# Mutations in a minibinder against a Bacteroidota DUF4249 domain-containing protein

The target is a DUF4249 domain-containing protein from Bacteroidota.

Target sequence: MKRIYWIYFFLILGLGTACTDVIEIETEASETQLVIDAWVTDESKAQTIKLSLTQPYFDQGNIVPALGATVIVFSEDSIPYPFVDLKNDGNYVWQPKIAGEKILTVGKQYALYVKYGEEEYFSISKVNRVPPIDSVNYFQQKYPVSPPNDLRQEGYQVDFYARDFAGEGDCYWVRAYRNDTLFDKPEQITIAYDGGFSPGGAADGLLFIIPIRAAASPDLYSANDKMKIELFSIPQEAFFFLQLVRTASTNGGIFATVPSNIPTNIQNLDQTNPKKVLGFFAVSAVSSLETVIDGSKAIPKPSGR

Starting binder sequence: MERKLLQDIEILKKLGKMSKEERKEYALSITDEPVIVFALKEKNGKKRAKYIIFVKDGKATIYDL

Predicted structure:
């Protein structure tokens, strides 16, 4: 169906607000952009690449799926991994066909290819190593003042323990879930760059664990809550991308949609008349651990925590 | 960590003018490390990816798009 009547209706409403809104609305409607959210893991499970269109005409954060694209991830060994949008919802999915099948291997490079309409896009990313998660501990916490919004004043604070590798250049993204719900607010993004090692040698890898520990509890847990922590290896350019997303959170929280001023590593293959895209391509190795909060297993609150 | 982007339009144009075998030999001549190259061919004033060339371990593999 044509959207001509929507445009005509909107112009009529603009007359009620002193006509100044009509010009602004027309300017905003001219800036539809493709968003490619392509974050693939080394897990043997369904992998999803999201394609959507920005809707600057409606400044409500509406997500419009980008349909009919060709989406392929290639390994450096020339193996194609097609992603297919079977549900027509802009989610392009790769499924394992046999048990244990996965796309990614640590140390290998992968290329993203996307064809959407007349445009073709590509990006390249490398799978970096990730350490195992050794353990989790939790202790009772009660804040003296009620925190803002829906954050809990009391409950269990969870810390996780992993050791960073020796050497420079390891970047991580820490993700936490409470009852299978990801903590996904931009201010809850926890990323680590190992170039900030504390002076004092290999034992000081645990000092960076303290900031990573807090990532397990963007909010407190209750007894019987399920918790899951995921440690992603990420390329350095993904670290800076996430850092900028976190900083831009005050701009209305563009979800699955990246603000237009954040650099992308995804480029148009035709450099003579390139349409820009938003988003990012990254490939990650993942370590994870999950447990159910059991008050009888809580440790005494550590000093200084 | 190192990421290599193959966006050199002049390399892509050069590959687009070569035969399949010439592309394999050219790809092997430009690097010792793993690289992915998109070869573009012009159609109706628009450049389209025709081949993806993978170079690894002294070998080149071509994928037709």

All structures and effects on binding described here come from computational prediction, not from laboratory measurement.

## M1E, L6T and F54M

The candidate carrying M1E, L6T and F54M is predicted to bind far more weakly than its parent, the starting design, and is discarded. In the parent, F54 on the binder's second strand lies against target F74, E76 and S78, while binder loop residues M1 and L6 have no stable partner. The candidate cannot be placed reliably on the target. Losing the flat ring at position 54 is a plausible cause, but that mutation is not tested alone.

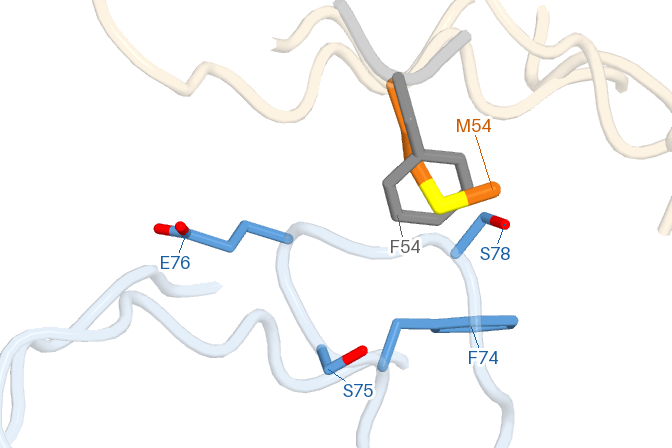
F54M is overlaid on the parent's pose, with the old side chain in gray, the new one in orange and target F74, S75, E76 and S78 in blue. Throughout, dashed lines are the polar contacts of just the one model drawn; the text follows the consensus of the predictions, so the two can differ.

## M1Y and T61W

Combining M1Y with T61W also makes predicted binding far weaker, so the parent stays. Binder T61, on the third strand, rests against target S78, whereas binder M1 has no steady contact. Tryptophan may be too bulky for the threonine's place, although the candidate yields no dependable complex in which to check this.

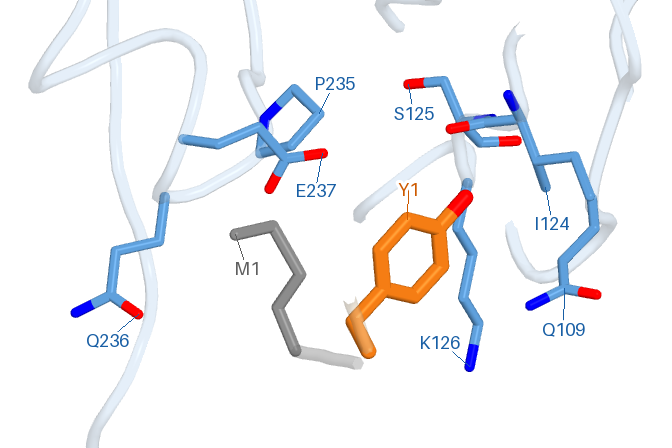
M1Y is overlaid on the parent's pose near target Q109, I124, S125 and K126.

## R48T, I52L and L65S

With R48T, I52L and L65S, the binder is predicted to bind much more weakly, and none of them is kept. On the parent's second strand, R48 forms a salt bridge with target E118 and a hydrogen bond to its backbone, while I52 touches target F74. The binder's terminal L65 meets target Y113. Both polar and hydrophobic contacts are therefore at stake, and the candidate's uncertain placement leaves their contributions unresolved.

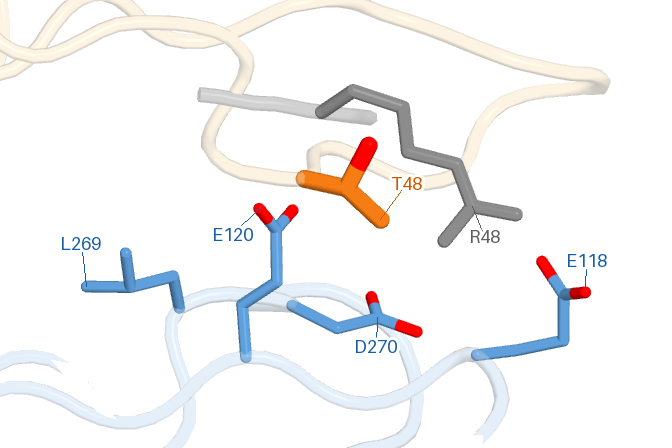
R48T is shown with target E118, E120, L269 and D270.

## F38L, K46S and R48Q

The F38L, K46S and R48Q candidate is predicted to bind more weakly and is set aside. On the binder's first strand, L38 still reaches target F122 and L269. On the second, S46 loses the lysine's salt bridges to target E119 and D270, and Q48 hydrogen-bonds to target E118 without the former charge pairing. The binder also shifts, and its K47 leaves target D270. Removing positive charge beside this acidic patch may contribute to the loss.

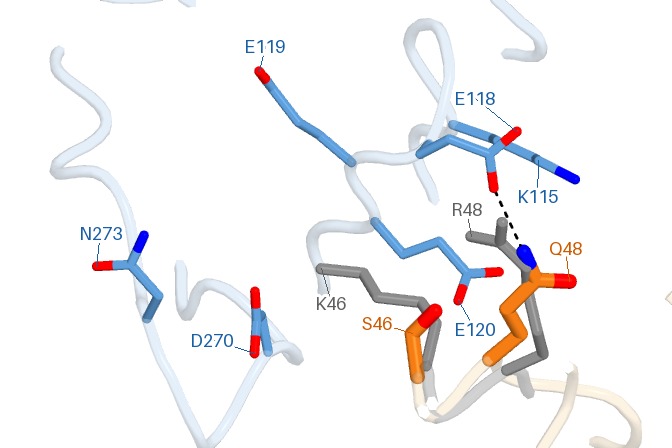
R48Q and K46S are shown with target E118, E119, E120 and D270.

## R48I and A49K

Predicted binding weakens with R48I and A49K, and the parent is retained. Isoleucine cannot reproduce the arginine's polar bonds to target E118. Next to it, binder A49 makes a backbone hydrogen bond to target E120, a close approach that a long lysine might disturb. Neither explanation can be confirmed, because the candidate's position on the target is uncertain.

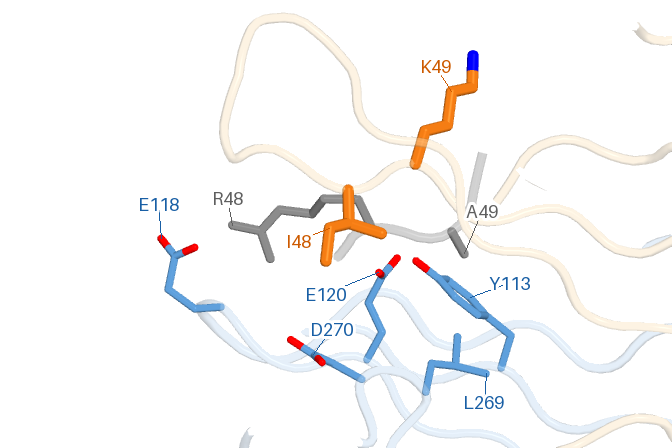
R48I and A49K are overlaid on the parent's pose beside target Y113, E118 and E120.

## K47W, R48K and F54Y

Together, K47W, R48K and F54Y give a candidate predicted to bind far more weakly, which is dropped. All lie on the binder's second strand, where the original residues contact target D270, target E118 and the surface around target F74, respectively. R48K preserves charge and F54Y preserves the ring, while K47W exchanges charge for bulk. No reliable complex emerges to show which change is poorly tolerated.

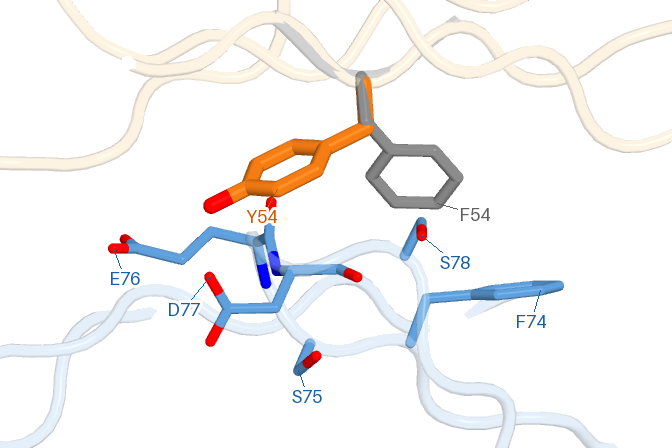
F54Y is overlaid on the parent's pose beside target F74, E76, D77 and S78.

## R3L and K24I

The candidate with R3L and K24I is predicted to bind more tightly and becomes the parent. In the binder's N-terminal loop, R3 lies against target I124 and S125, whereas L3 settles against target F122 and I124. Leucine plausibly suits these nonpolar side chains better than a charged arginine does. Position 24, in the binder's second helix, has no lasting contact before or after, although a contribution from it cannot be excluded.

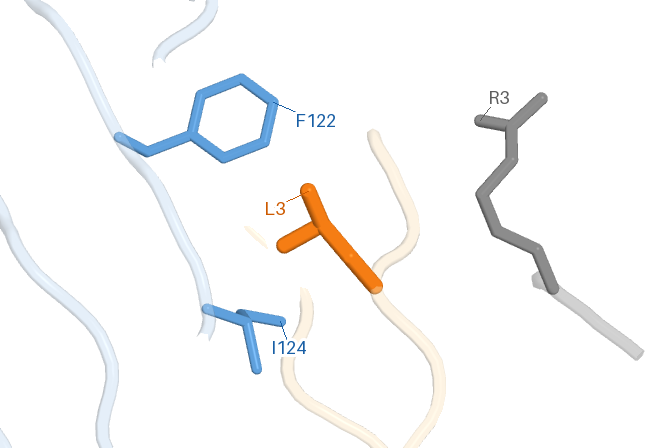
R3L is shown with target F122 and I124, with the previous binder overlaid on the new pose.

## Q7N, L12Q and R23A

After Q7N, L12Q and R23A are added, the binder is predicted to bind far more tightly, and all three pass into the new parent. Binder loop residue N7 gains a hydrogen bond to target Q271 that the longer glutamine does not make. Q12, in the binder's first helix, now grazes the same residue, while position 23 in the second helix remains without a partner. A backbone hydrogen bond from binder M1 to target Q109 disappears. Polar pairing with target Q271 may help, but these modest changes do not fully explain so large a gain.

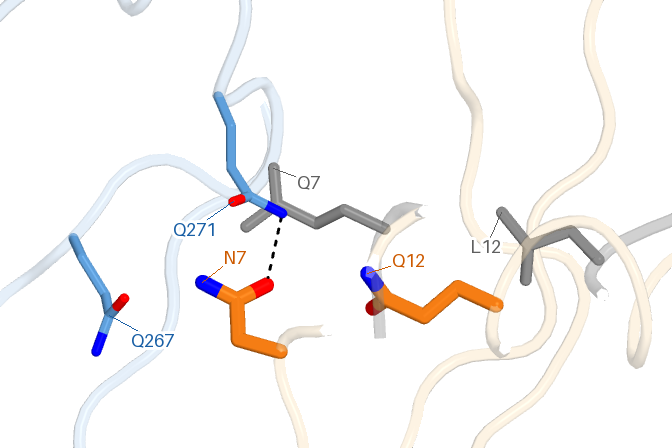
Q7N and L12Q are shown with target Q267 and Q271, with the previous binder overlaid on the new pose.

## L5Y, R48G and K56R

L5Y, R48G and K56R leave predicted binding about the same and are not adopted. In the binder's loop, Y5 keeps the leucine's contact with target F122 and extends to target Q267. On the second strand, R56 preserves the salt bridges to target E76 and D77. Binder G48 gives up target E118 and only brushes target E120, and binder L3 no longer nestles against target Q109. The arginine at position 48 thus appears dispensable here, unless the other mutations offset its loss.

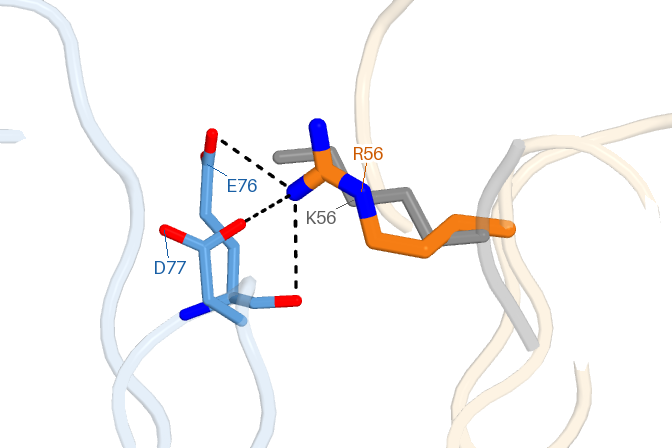
K56R is shown with target E76 and D77.

## I9P and K17E

A candidate bearing I9P and K17E is predicted to bind about as tightly as the parent, which stays. Both positions belong to the binder's first helix, and neither engages the target consistently in either form. Elsewhere, binder K47 gains contact with target D270, including a backbone hydrogen bond, while binder K56 fits less closely against target E76. The neutral result is consistent with mutations outside the interface.

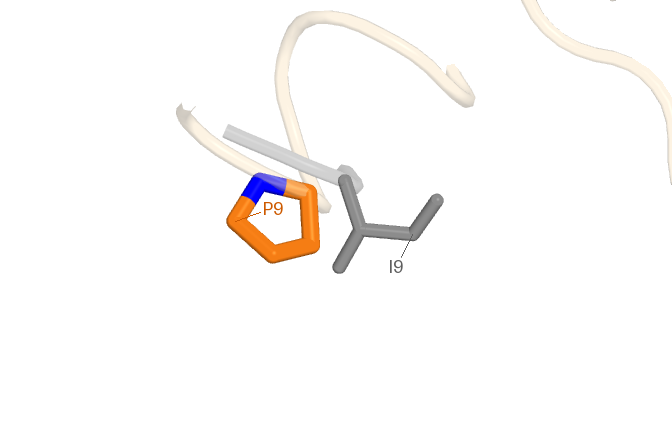
I9P is shown with no target residue near enough to be drawn.

## L3M, K46Y and R48H

Predicted binding is essentially unchanged by L3M, K46Y and R48H, so the parent is kept. Binder M3 retains target E76 and Q109 but loses target I124. Binder Y46 trades its salt bridges for close contact with target D270 and N273. Binder H48 still bonds to the backbone of target E118 and, in place of the salt bridge, hydrogen-bonds to target E120. New contacts elsewhere, including a salt bridge from binder K43 to target E118, may compensate for the lost charge pairs.

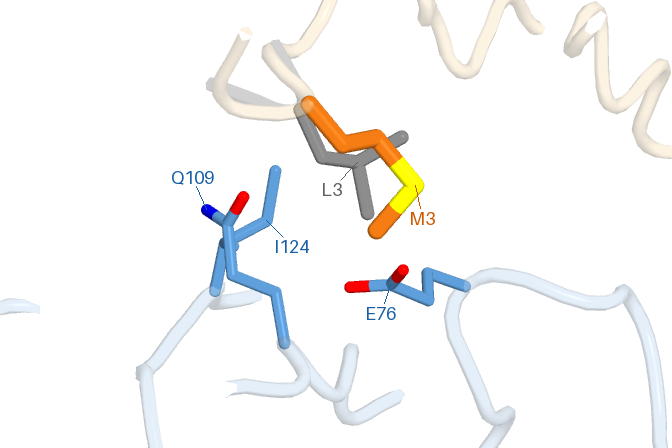
L3M is shown with target E76, Q109 and I124.

## N7L and R48D

With N7L and R48D, the candidate is predicted to bind more weakly and is rejected. Binder L7 still touches target Q271, but its side chain cannot form the hydrogen bond. Binder D48 finds a salt bridge with target K115, yet loses target E118 and brings a negative charge close to target E120. Since candidates with glycine or histidine at position 48 hold level, repulsion or the missing bond at position 7 seems a likelier cause than the absence of arginine.

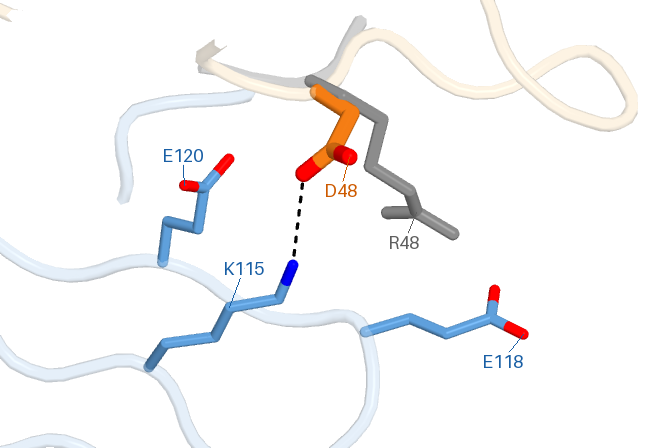
R48D is shown with target K115, E118 and E120.

## K46R and K56R

The pair K46R and K56R makes no appreciable difference to predicted binding and is not carried forward. Binder R46 maintains the salt bridges to target E119 and D270, though it no longer leans on target E118. Binder R56 maintains those to target E76 and D77. Either basic side chain seems to serve at these acidic sites.

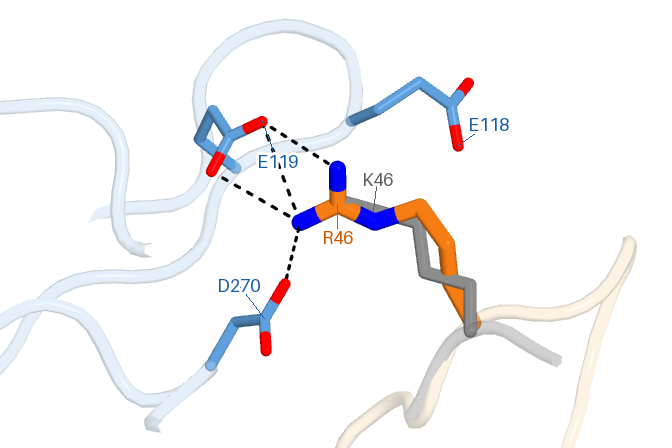
K46R is shown with target E118, E119 and D270.

## E2S, I36V and F54V

Introducing E2S, I36V and F54V weakens predicted binding, and the parent stands. Binder position 2 only skims target Q109 in either form, and V36 on the first strand still meets target F122. Binder V54 keeps target S78 but loses target F74, while binder K46 gains a hydrogen bond to the backbone of target E118. The missing contact between aromatic rings is the most evident explanation, though it is not isolated.

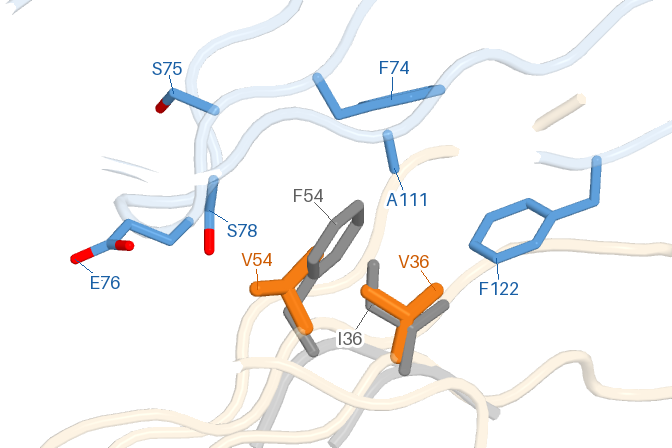
F54V and I36V are shown with target F74, S78, A111 and F122.

## L5I, N7F and F54M

The L5I, N7F and F54M candidate is predicted to bind more weakly and is not kept. Binder I5 touches target I124 as well as target F122. Binder F7 lies against target F122 and Q271 but lacks the asparagine's hydrogen bond, and binder M54 still reaches target F74 and S78. The added nonpolar contact may fail to repay the lost bond, or flexible methionine may fit less well than a rigid ring.

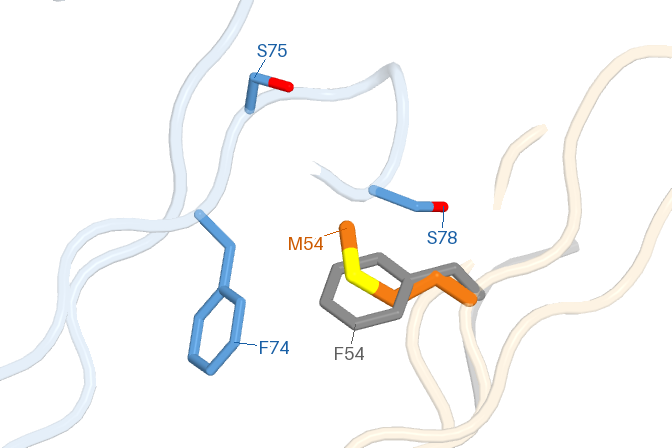
F54M is shown with target F74, S75 and S78.

## The design with R3L, Q7N, L12Q, R23A and K24I

The best design overall carries R3L, Q7N, L12Q, R23A and K24I. It is predicted to bind far more tightly than the starting design, and its interface is modelled with confidence.

Final binder sequence: MELKLLNDIEIQKKLGKMSKEEAIEYALSITDEPVIVFALKEKNGKKRAKYIIFVKDGKATIYDL

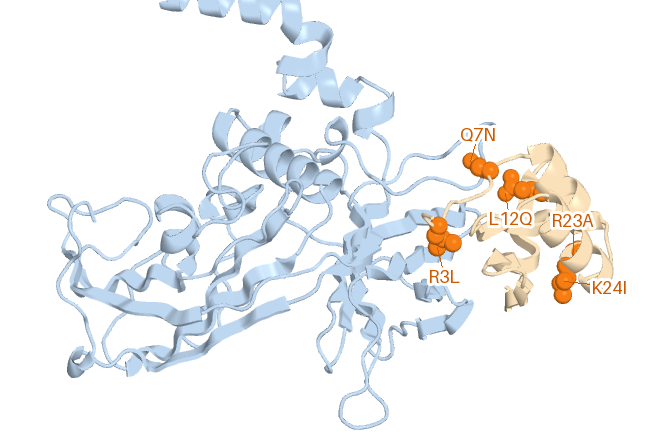
The final complex is shown with the target in pale blue, the binder in pale orange and the side chains that differ from the start as orange spheres.

The predictions favor a binder that covers the target's strands with nonpolar side chains. Binder I52, F54 and Y63 gather around target F74, binder L5, I36 and F38 meet target F122, and binder F38 and L65 reach target Y113. In the N-terminal loop, the favored residues are leucine or methionine at position 3 and asparagine at position 7, where it can bond to target Q271. At the acidic sites, lysine and arginine serve about equally at binder positions 46 and 56. Tyrosine at 46 and glycine or histidine at 48 are also tolerated in the combinations tried.

The predictions disfavor every candidate that replaces binder F54, as well as those with a hydrophobic residue at position 7, an acid at 48, lysine at 49 or tryptophan at 47 or 61. Because each candidate combines mutations, these preferences for individual positions remain inferences.